The target was an rRNA methyltransferase from Bacillaceae, possibly a single domain of it.

Target sequence: MPYESKIRPHNADRVTKNTTISRDLLNQIKEIANHMQVPFNQLLAEGIDYVLDTYKKPKEFKAPVRPKDRIQMGTTFSHVQYELLKDRARRLHTHTNTLIEIGMEFIIDKYRNV

Starting antibody Fv, with each chain numbered sequentially: VH: QVQLQESGPGLVKPSETLSLTCTVSGFSLSGGTIHWVRQAPGKGLEWLGVISFRGTPFYNTPFTSRLTISVDTSKNQFSLKLSSVTAADTAVYYCARSLNGALGHWGQGTLVTVSS VL: EIVLTQSPDFQSVTPKEKVTITCRASQSVGSWLHWYQQKPDQSPKLLIKHANQLLSGIPSRFSGSGSGTDFTLTINSLEAEDAATYYCQQSNNRPWTFGQGTKLEIK

Backbone model:
């Protein structure tokens, strides 16, 4: 099973957050997590790392069309990673849940069984 | 059958905008990403960027100021626009669909010549 | 950006011989390395995905190996129809990148 993460999450300081996320994306990434037998929040963390590494400057960022199927998701994050995500959302003039969804699309594209 | 087909004008003048369309069929729009790759005559493959059907593109670094990739899901069409073209942009342009990170289905390619 | 360097750039080969093409990545790509064949005036064709998974319909004389930074495409008993340019491609990091290509010709 080719799960490979570039950065391992640190467990020394965690936060729990509720947010809204596309139901379709959430369902697809949970299915992947189940097939790979890895925790959902590890895949989520990799997706967020991708976004932080990829989208740095406002002029290079175009927010996607807002999904109409968002539902509530509660999960834990590394405190450091979440603060970086909030900072990036502010810099890119967007929202954390939008960036999380972009990260989920990356994970789905990377690991989807085709 | 998964099918992809590129279309657009074969000749573009320098400083103008190159505009291409990729029409797709045979797979679920919600389950796919479309990548654009080009190849200058006699040269290697160059990855330009990607878009999902949800519409967030990612562009290769040299192209971030000139490249726009978009999707029209109602028409099963993906578009590429490259502004301010020069002779260095002369290439065969491909669209392709990924298979777990590998490009498993490719269009036939369309040659775009940038000529003054 | 991850740079993929192929070796050799060009090789002239006798039919029935074994051919080995290498791809070296500037940093680890795990198993997210794929191989393509491109014949003149044709689109690239995916041969092997994830380092060693041969696609359906590709002759068994093709095989792939490696992980991390060092990868190899092997053609056992070269056929005339295998004259083409071969590319490796990584999908571990965006931007995705291709090697510069390896052109095989038949003597």
């Amino acid at each position: 099973m080719p799960y490979e993460s570039k950065i391992r999450p640190h467990n020394a300081d965690r936060v729990t957050k509720n947010t809204t996320i596309s139901r379709d994306l959430l369902n697809q990434i949970k299915e992947i997590a189940n097939h790979m037998q890895v925790p959902f929040n590890q895949l989520l963390a990799e997706g967020i790392d991708y976004v932080l590494d990829t989208y740095k400057k406002p002029k290079e960022f175009k927010a996607p069309v807002r999904p109409k199927d968002r539902i509530q998701m509660g999960t834990t994050f590394s405190h450091v990673q979440y603060e970086l995500l909030k900072d990036r959302a502010r810099r890119l003039h967007t929202h954390t849940n939008t960036l999380i969804e972009i990260g989920m699309e990356f994970i789905i594209d990377k690991y989807r069984n085709v | 059958q998964v099918q992809l087909q590129e279309s657009g004008p074969g000749l573009v003048k320098p400083s103008e905008t190159l505009s291409l369309t990729c029409t797709v069929s045979g797979f679920s729009l919600s389950g796919g990403t479309i990548h654009w790759v080009r190849q200058a005559p006699g040269k290697g493959l160059e990855w330009l960027g990607v878009i999902s059907f949800r519409g967030t593109p990612f562009y290769n670094t040299p192209f971030t100021s000139r490249l726009t990739i978009s999707v029209d899901t109602s028409k099963n069409q993906f578009s590429l626009k490259l502004s301010s073209v020069t002779a260095a942009d002369t290439a065969v342009y491909y669209c392709a669909r990924s298979l777990n990170g590998a490009l498993g289905h490719w269009g036939q390619g369309t040659l775009v010549t940038v000529s003054s | 950006e991850i740079v993929l360097t192929q070796s050799p750039d060009f090789q002239s080969v006798t039919p029935k011989e074994k051919v080995t093409i290498t791809c070296r990545a500037s940093q680890s790509v795990g198993s997210w390395l794929h191989w393509y064949q491109q014949k003149p005036d044709q689109s690239p064709k995916l041969l092997i995905k994830h380092a060693n998974q041969l696609l359906s319909g590709i002759p068994s004389r093709f095989s792939g190996s490696g992980s991390g930074t060092d990868f190899t495409l092997t053609i056992n008993s070269l056929e005339a129809e295998d004259a083409a340019t071969y590319y490796c491609q990584q999908s571990n990091n965006r931007p995705w990148t291709f090697g510069q290509g390896t052109k095989l010709e038949i003597k």

All structures and changes in binding were computed predictions, not laboratory measurements.

With heavy N100R, the binder was predicted to bind the target worse than the starting design, which remained the baseline. Heavy Asn100, in CDR-H3, had hydrogen-bonded to the backbone of target Arg112, whereas the mutant could not be placed on the target with confidence. A long, positively charged side chain probably sat poorly beside a stretch of target that already carried Lys110 and Arg112.

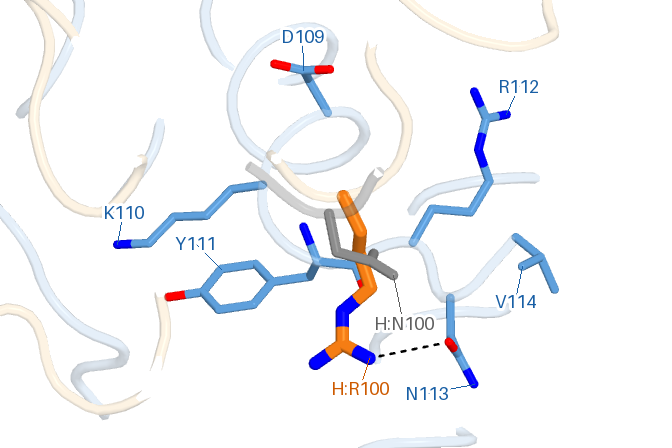
Heavy N100R beside target residues Asp109 to Val114, with the old side chain in gray, the new one in orange and the target's residues in blue. Here and below, any dashes link polar atoms that lie close in one sampled model; the text goes by what most predictions agree on, which may be fewer bonds.

Carrying heavy T56N, the modelled complex appeared more stable than the baseline, and the swap was kept. In CDR-H2, Thr56 had only grazed target Tyr55, Lys62, Pro64, Ile102 and Glu105, while Asn56 settled against Pro64. The flat amide, reaching a little farther than threonine, may have fitted the proline ring better.

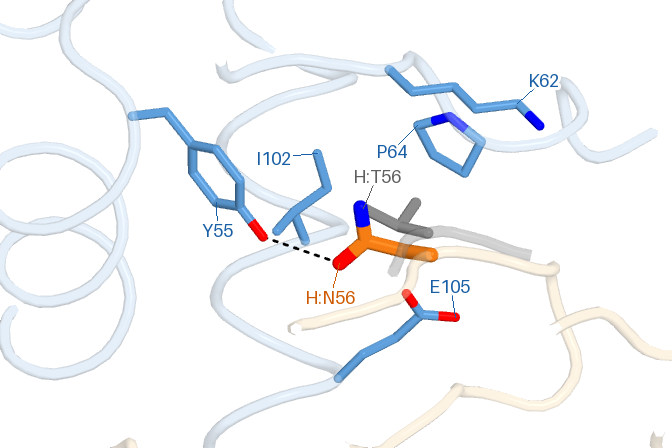
Heavy T56N among target Tyr55, Lys62, Pro64, Ile102 and Glu105.

Swapping in heavy R54I was predicted to leave the antibody a far weaker binder, so the baseline stood. Arg54, in CDR-H2, had lain against target Leu25 and formed a salt bridge with target Glu105. No reliable binding position emerged for the mutant. Isoleucine is hydrophobic, but it lacks the charge and reach of arginine, which this acidic patch seemed to need.

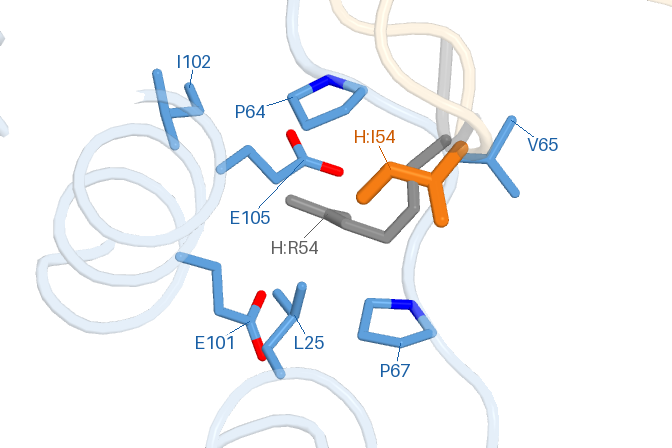
Heavy R54I, laid onto the earlier design's pose, near target Leu25, Pro64, Val65, Pro67, Glu101 and Glu105.

The predicted interface after light W32F was plausibly more stable, and this mutant became the baseline. In CDR-L1, the old and new rings both rested on target Lys110 and Tyr111. Elsewhere, a backbone hydrogen bond between heavy Gly101 and target Lys110 was lost. The smaller ring may have fitted more easily, but the contacts did not explain the gain.

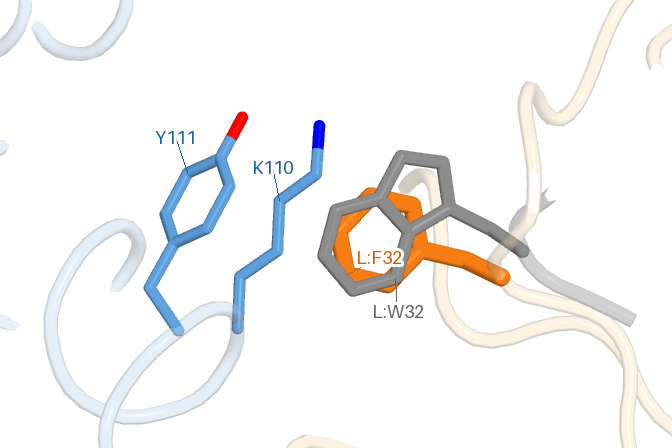
Light W32F with target Lys110 and Tyr111.

When light F32R was introduced into the baseline, computed binding was greatly weakened, and Phe32 stayed. The swap removed the ring that had covered target Lys110 and Tyr111, and the antibody's placement became uncertain. The site probably preferred an aromatic face against the lysine's carbon chain and the tyrosine ring, with a second positive charge unwelcome.

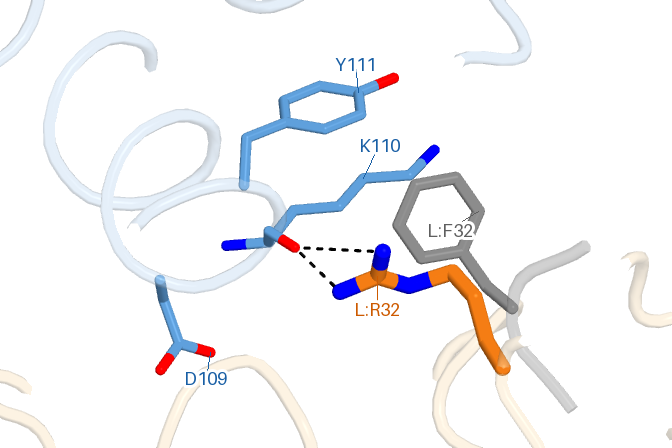
Light F32R with target Asp109, Lys110 and Tyr111.

With heavy R54K, the binder was expected to bind the target worse, and the swap was dropped. In this baseline, heavy Arg54 formed salt bridges with target Asp24 and Glu105 and leaned on Leu25 and Pro67. Lys54 packed and paired only with Asp24. Charge alone therefore seemed insufficient, perhaps because arginine's broad guanidinium group can span acidic partners more readily than lysine's single amine.

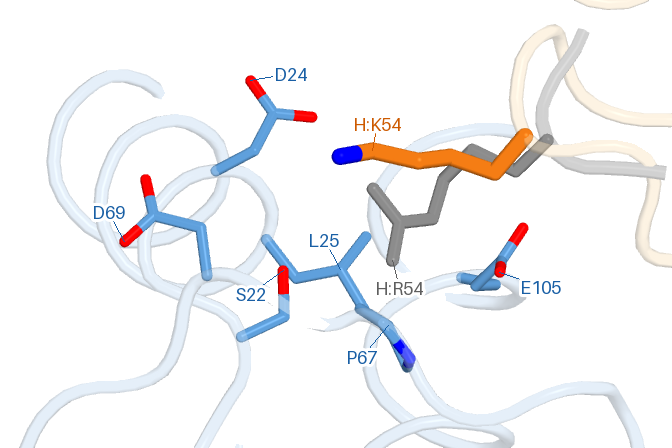
Heavy R54K near target Asp24, Leu25, Pro67 and Glu105.

Carrying heavy H35F, the predicted complex appeared less stable than the baseline, which was retained. At this CDR-H1 position, histidine and phenylalanine both made only marginal contact with target Asp109. The mutant even gained hydrogen bonds, from heavy Arg54 to the backbone of target Val65 and from heavy Asn56 to target Tyr55 and the Lys62 backbone. The contacts thus left the decline unexplained, although a nonpolar ring may have been a poorer neighbor for the aspartate.

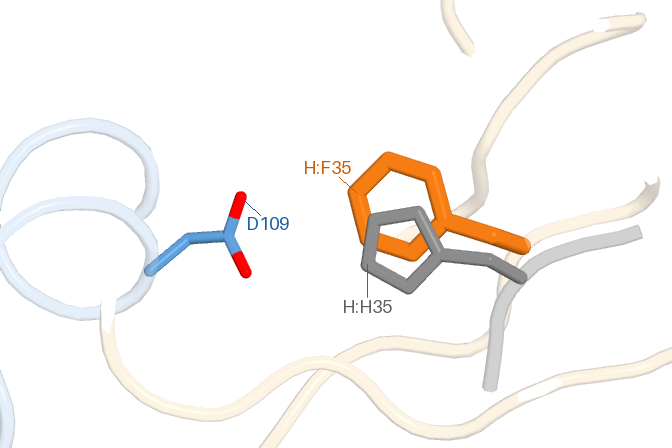
Heavy H35F beside target Asp109.

Swapping in heavy G101Y left the antibody a much weaker binder in the prediction, and glycine was kept. Gly101, in CDR-H3, had lightly brushed target Asp109 and Lys110, and with tyrosine there the complex could not be modelled reliably. The loop probably ran too close to the target helix to admit a ring, or needed a backbone shape that glycine adopts more easily.

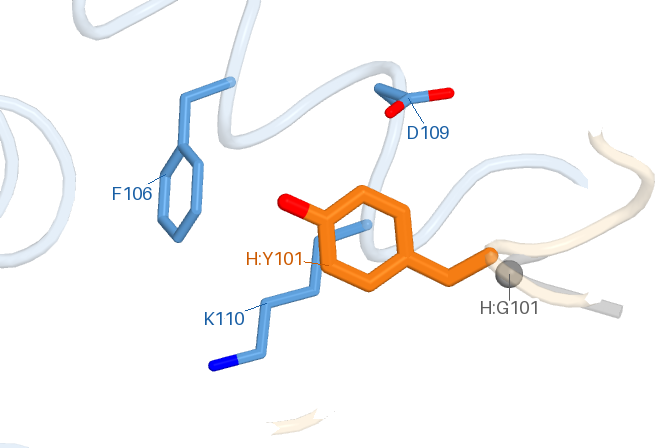
Heavy G101Y with target Phe106, Asp109 and Lys110.

The computed interface after light N93W, R94F and W96Y, made together in CDR-L3, was plausibly far less stable, and none was carried forward. Light Asn93 had skimmed target Tyr50, Asp53 and Phe106, and light Trp96 had rested on target Asp109. Light Arg94 had lain against target Tyr50 and Phe106 while forming a salt bridge with Asp109. The mutant had no well-defined placement. Losing that bridge or crowding the loop with rings could have been responsible, but the swaps' effects could not be separated.

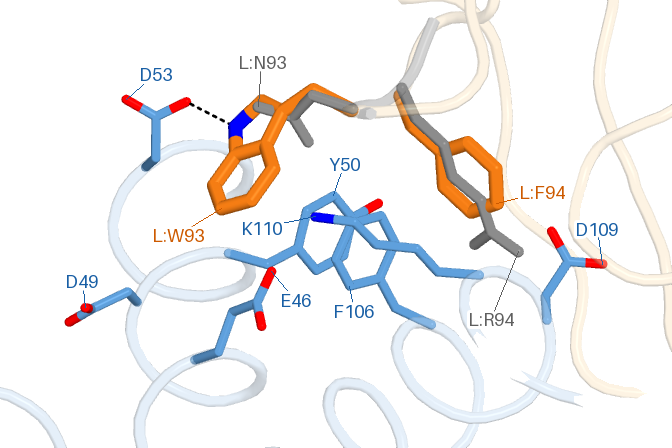
Light N93W and R94F near target Tyr50, Asp53, Phe106 and Asp109.

When heavy N100Q was introduced, predicted binding improved, giving a new baseline. Like asparagine, Gln100 made a backbone-to-backbone hydrogen bond with target Arg112 and packed against Asn113, but it also reached Tyr111. The extra methylene apparently extended the contact while keeping a neutral amide, without the charge that arginine had brought.

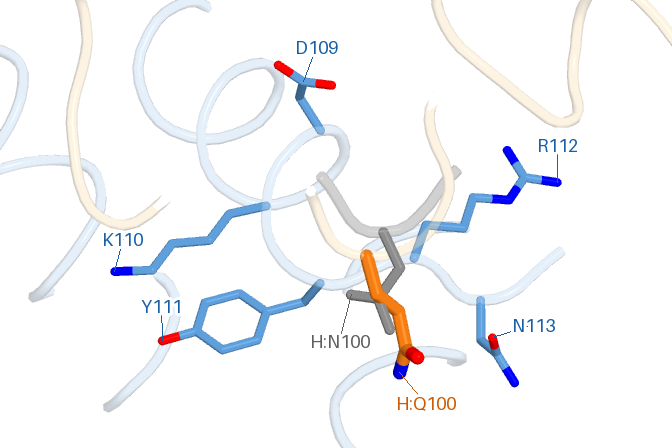
Heavy N100Q along target residues Asp109 to Asn113.

With light N93I, the binder was predicted to bind the target worse, so Asn93 remained. Its glancing contacts with target Tyr50, Asp53 and Phe106 gave way to an isoleucine with no consistent partner, although heavy Arg97 gained a hydrogen bond to the backbone of target Val114. A polar residue may have suited this fringe position better than a hydrophobic one with no target surface to cover.

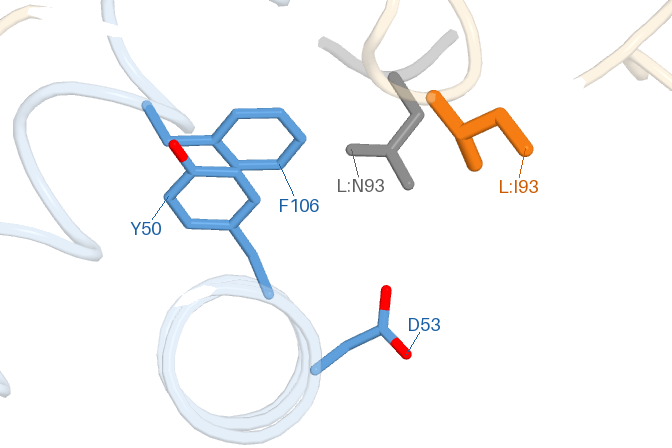
Light N93I near target Tyr50, Asp53 and Phe106.

Carrying heavy T33W, the modelled complex appeared far less stable than the baseline, and the mutant was set aside. Thr33, in CDR-H1, had both packed against and hydrogen-bonded to target Asp109. Tryptophan pressed on target Glu105 and Asp109 without that bond. Its bulk probably crowded the helix and shielded these acidic groups from water without giving them a polar partner.

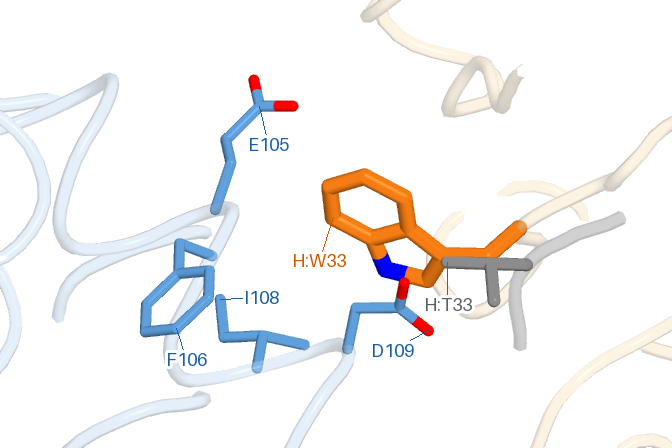
Heavy T33W with target Glu105, Phe106, Ile108 and Asp109.

Swapping in heavy Q100V was expected to leave the antibody a far weaker binder, and the baseline kept glutamine. Gln100 had contacted target Tyr111 and Asn113 and bonded through its backbone to Arg112, whereas the valine mutant yielded no trustworthy arrangement. Short, nonpolar and branched next to the backbone, valine may have both lost the packing and disturbed the main-chain pairing.

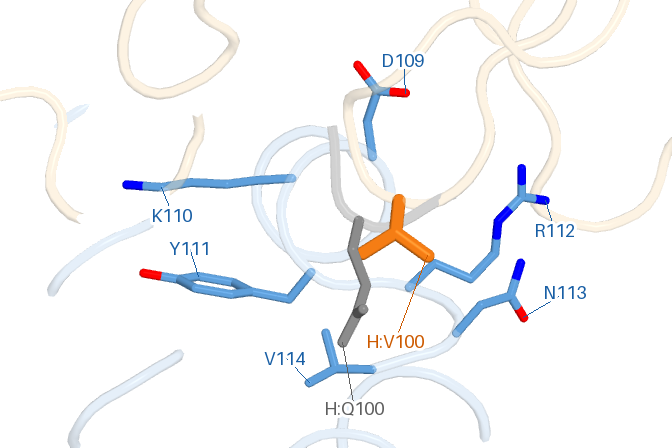
Heavy Q100V along target residues Asp109 to Val114.

The predicted interface after heavy T33S, light K49N and light S91N was plausibly more stable, and all three entered the baseline. Heavy Ser33 stayed against target Asp109 but lacked threonine's hydrogen bond. In the light framework, Asn49 gave up the faint contact Lys49 had made with target Asn113, while light position 91, in CDR-L3, grazed target Lys110 before and after.

Elsewhere, the heavy Ser30 backbone gained a hydrogen bond to target Gln28, heavy Asn56 gained one to target Tyr55, and heavy Ser52 packed against target Glu105. Heavy Asn56, Leu99 and Gln100 lost their packing against target Glu105, Val114 and Tyr111, respectively. This suggested a small resettling of the interface, for which no single swap could be credited.

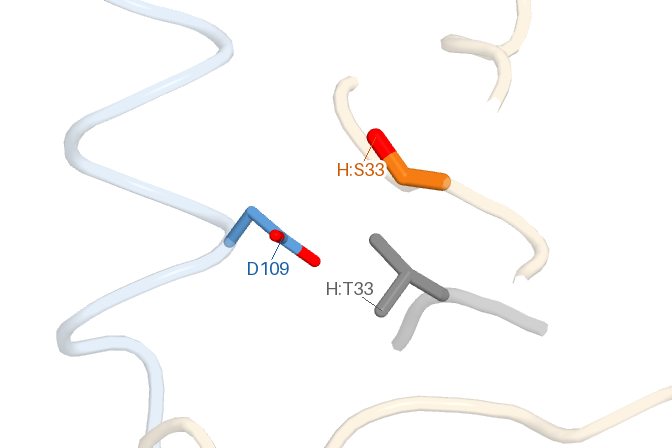
Heavy T33S beside target Asp109.

When heavy S33T, heavy F58H and light N91S were introduced into the baseline, computed binding was sharply weakened, and the set was discarded. Heavy Thr33 regained its hydrogen bond to target Asp109, and light position 91 still only brushed target Lys110. In CDR-H2, Phe58 had rested on target Thr54; histidine kept that contact and added packing and a hydrogen bond with target Tyr50.

Heavy Leu99 shifted from target Asn113 to Val114, and the backbone bond of heavy Gly101 moved from target Lys110 to Asp109. The light Asn92 backbone gained a bond to target Lys110, while heavy Ser30 lost its bond to target Gln28. Because two swaps merely restored earlier residues, the more polar ring at heavy 58 was a reasonable suspect, but it was never tested alone.

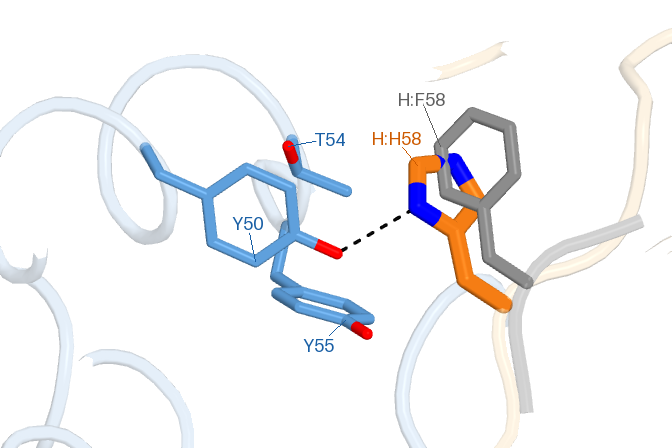
Heavy F58H with target Tyr50, Thr54 and Tyr55.

With light W96Y alone, the binder was predicted to bind the target worse, and tryptophan stayed. Light Trp96 had scarcely met target Asp109 in this baseline, whereas tyrosine hydrogen-bonded to it. Heavy Gln100 and Gly101 also gained hydrogen bonds to target Asn113 and Asp109, and heavy Leu99 reached target Val114. These gains did not account for the outcome; the larger ring may have helped support the junction of the heavy and light chains.

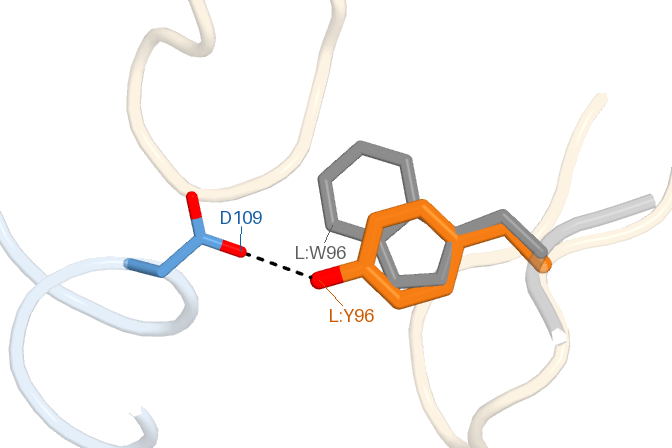
Light W96Y beside target Asp109.

The best design of the series carried heavy T33S, T56N and N100Q with light W32F, K49N and S91N. It was predicted to bind far better than the start, with a confidently modelled interface.

Its sequence was: VH: QVQLQESGPGLVKPSETLSLTCTVSGFSLSGGSIHWVRQAPGKGLEWLGVISFRGNPFYNTPFTSRLTISVDTSKNQFSLKLSSVTAADTAVYYCARSLQGALGHWGQGTLVTVSS VL: EIVLTQSPDFQSVTPKEKVTITCRASQSVGSFLHWYQQKPDQSPKLLINHANQLLSGIPSRFSGSGSGTDFTLTINSLEAEDAATYYCQQNNNRPWTFGQGTKLEIK

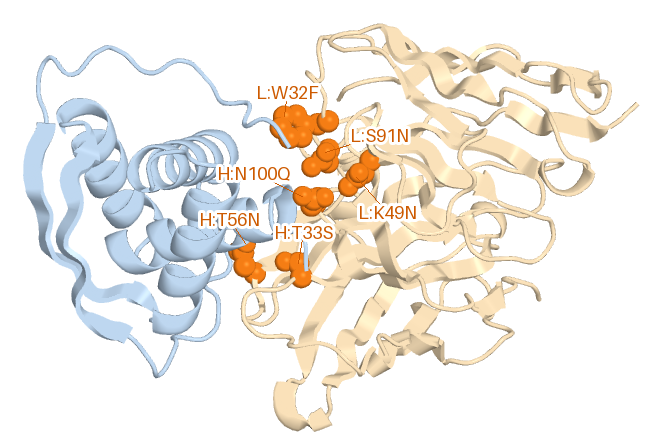
The whole final complex, with the target in pale blue, the binder in pale orange and the side chains that differ from the start as orange spheres.

Overall, the predictions favored a binder that met the acidic face of the target's helix with arginines and compact polar residues. In the best design, heavy Arg54 bridged target Glu101 and Glu105, and light Arg94 paired with target Asp109 while lying against Tyr50 and Phe106. Heavy Ser52 hydrogen-bonded to target Glu105, and heavy His35 and Ser98 to target Asp109. Around this core, the predictions preferred asparagine at heavy 56 against target Pro64, phenylalanine at light 32 against target Lys110 and Tyr111, and glutamine at heavy 100 along target Arg112 and Asn113. They also favored a small residue at heavy 33, glycine at heavy 101, and keeping light Asn93, light Trp96 and, less certainly, heavy Phe58.

The predictions disfavored large rings at heavy 33 and 101, arginine at light 32 or heavy 100, and the nonpolar replacements tried at heavy 35, heavy 100 and light 93. Even lysine did not stand in for heavy Arg54. Added hydrogen bonds were a poor guide by themselves, since several mutants gained them and still lost predicted affinity.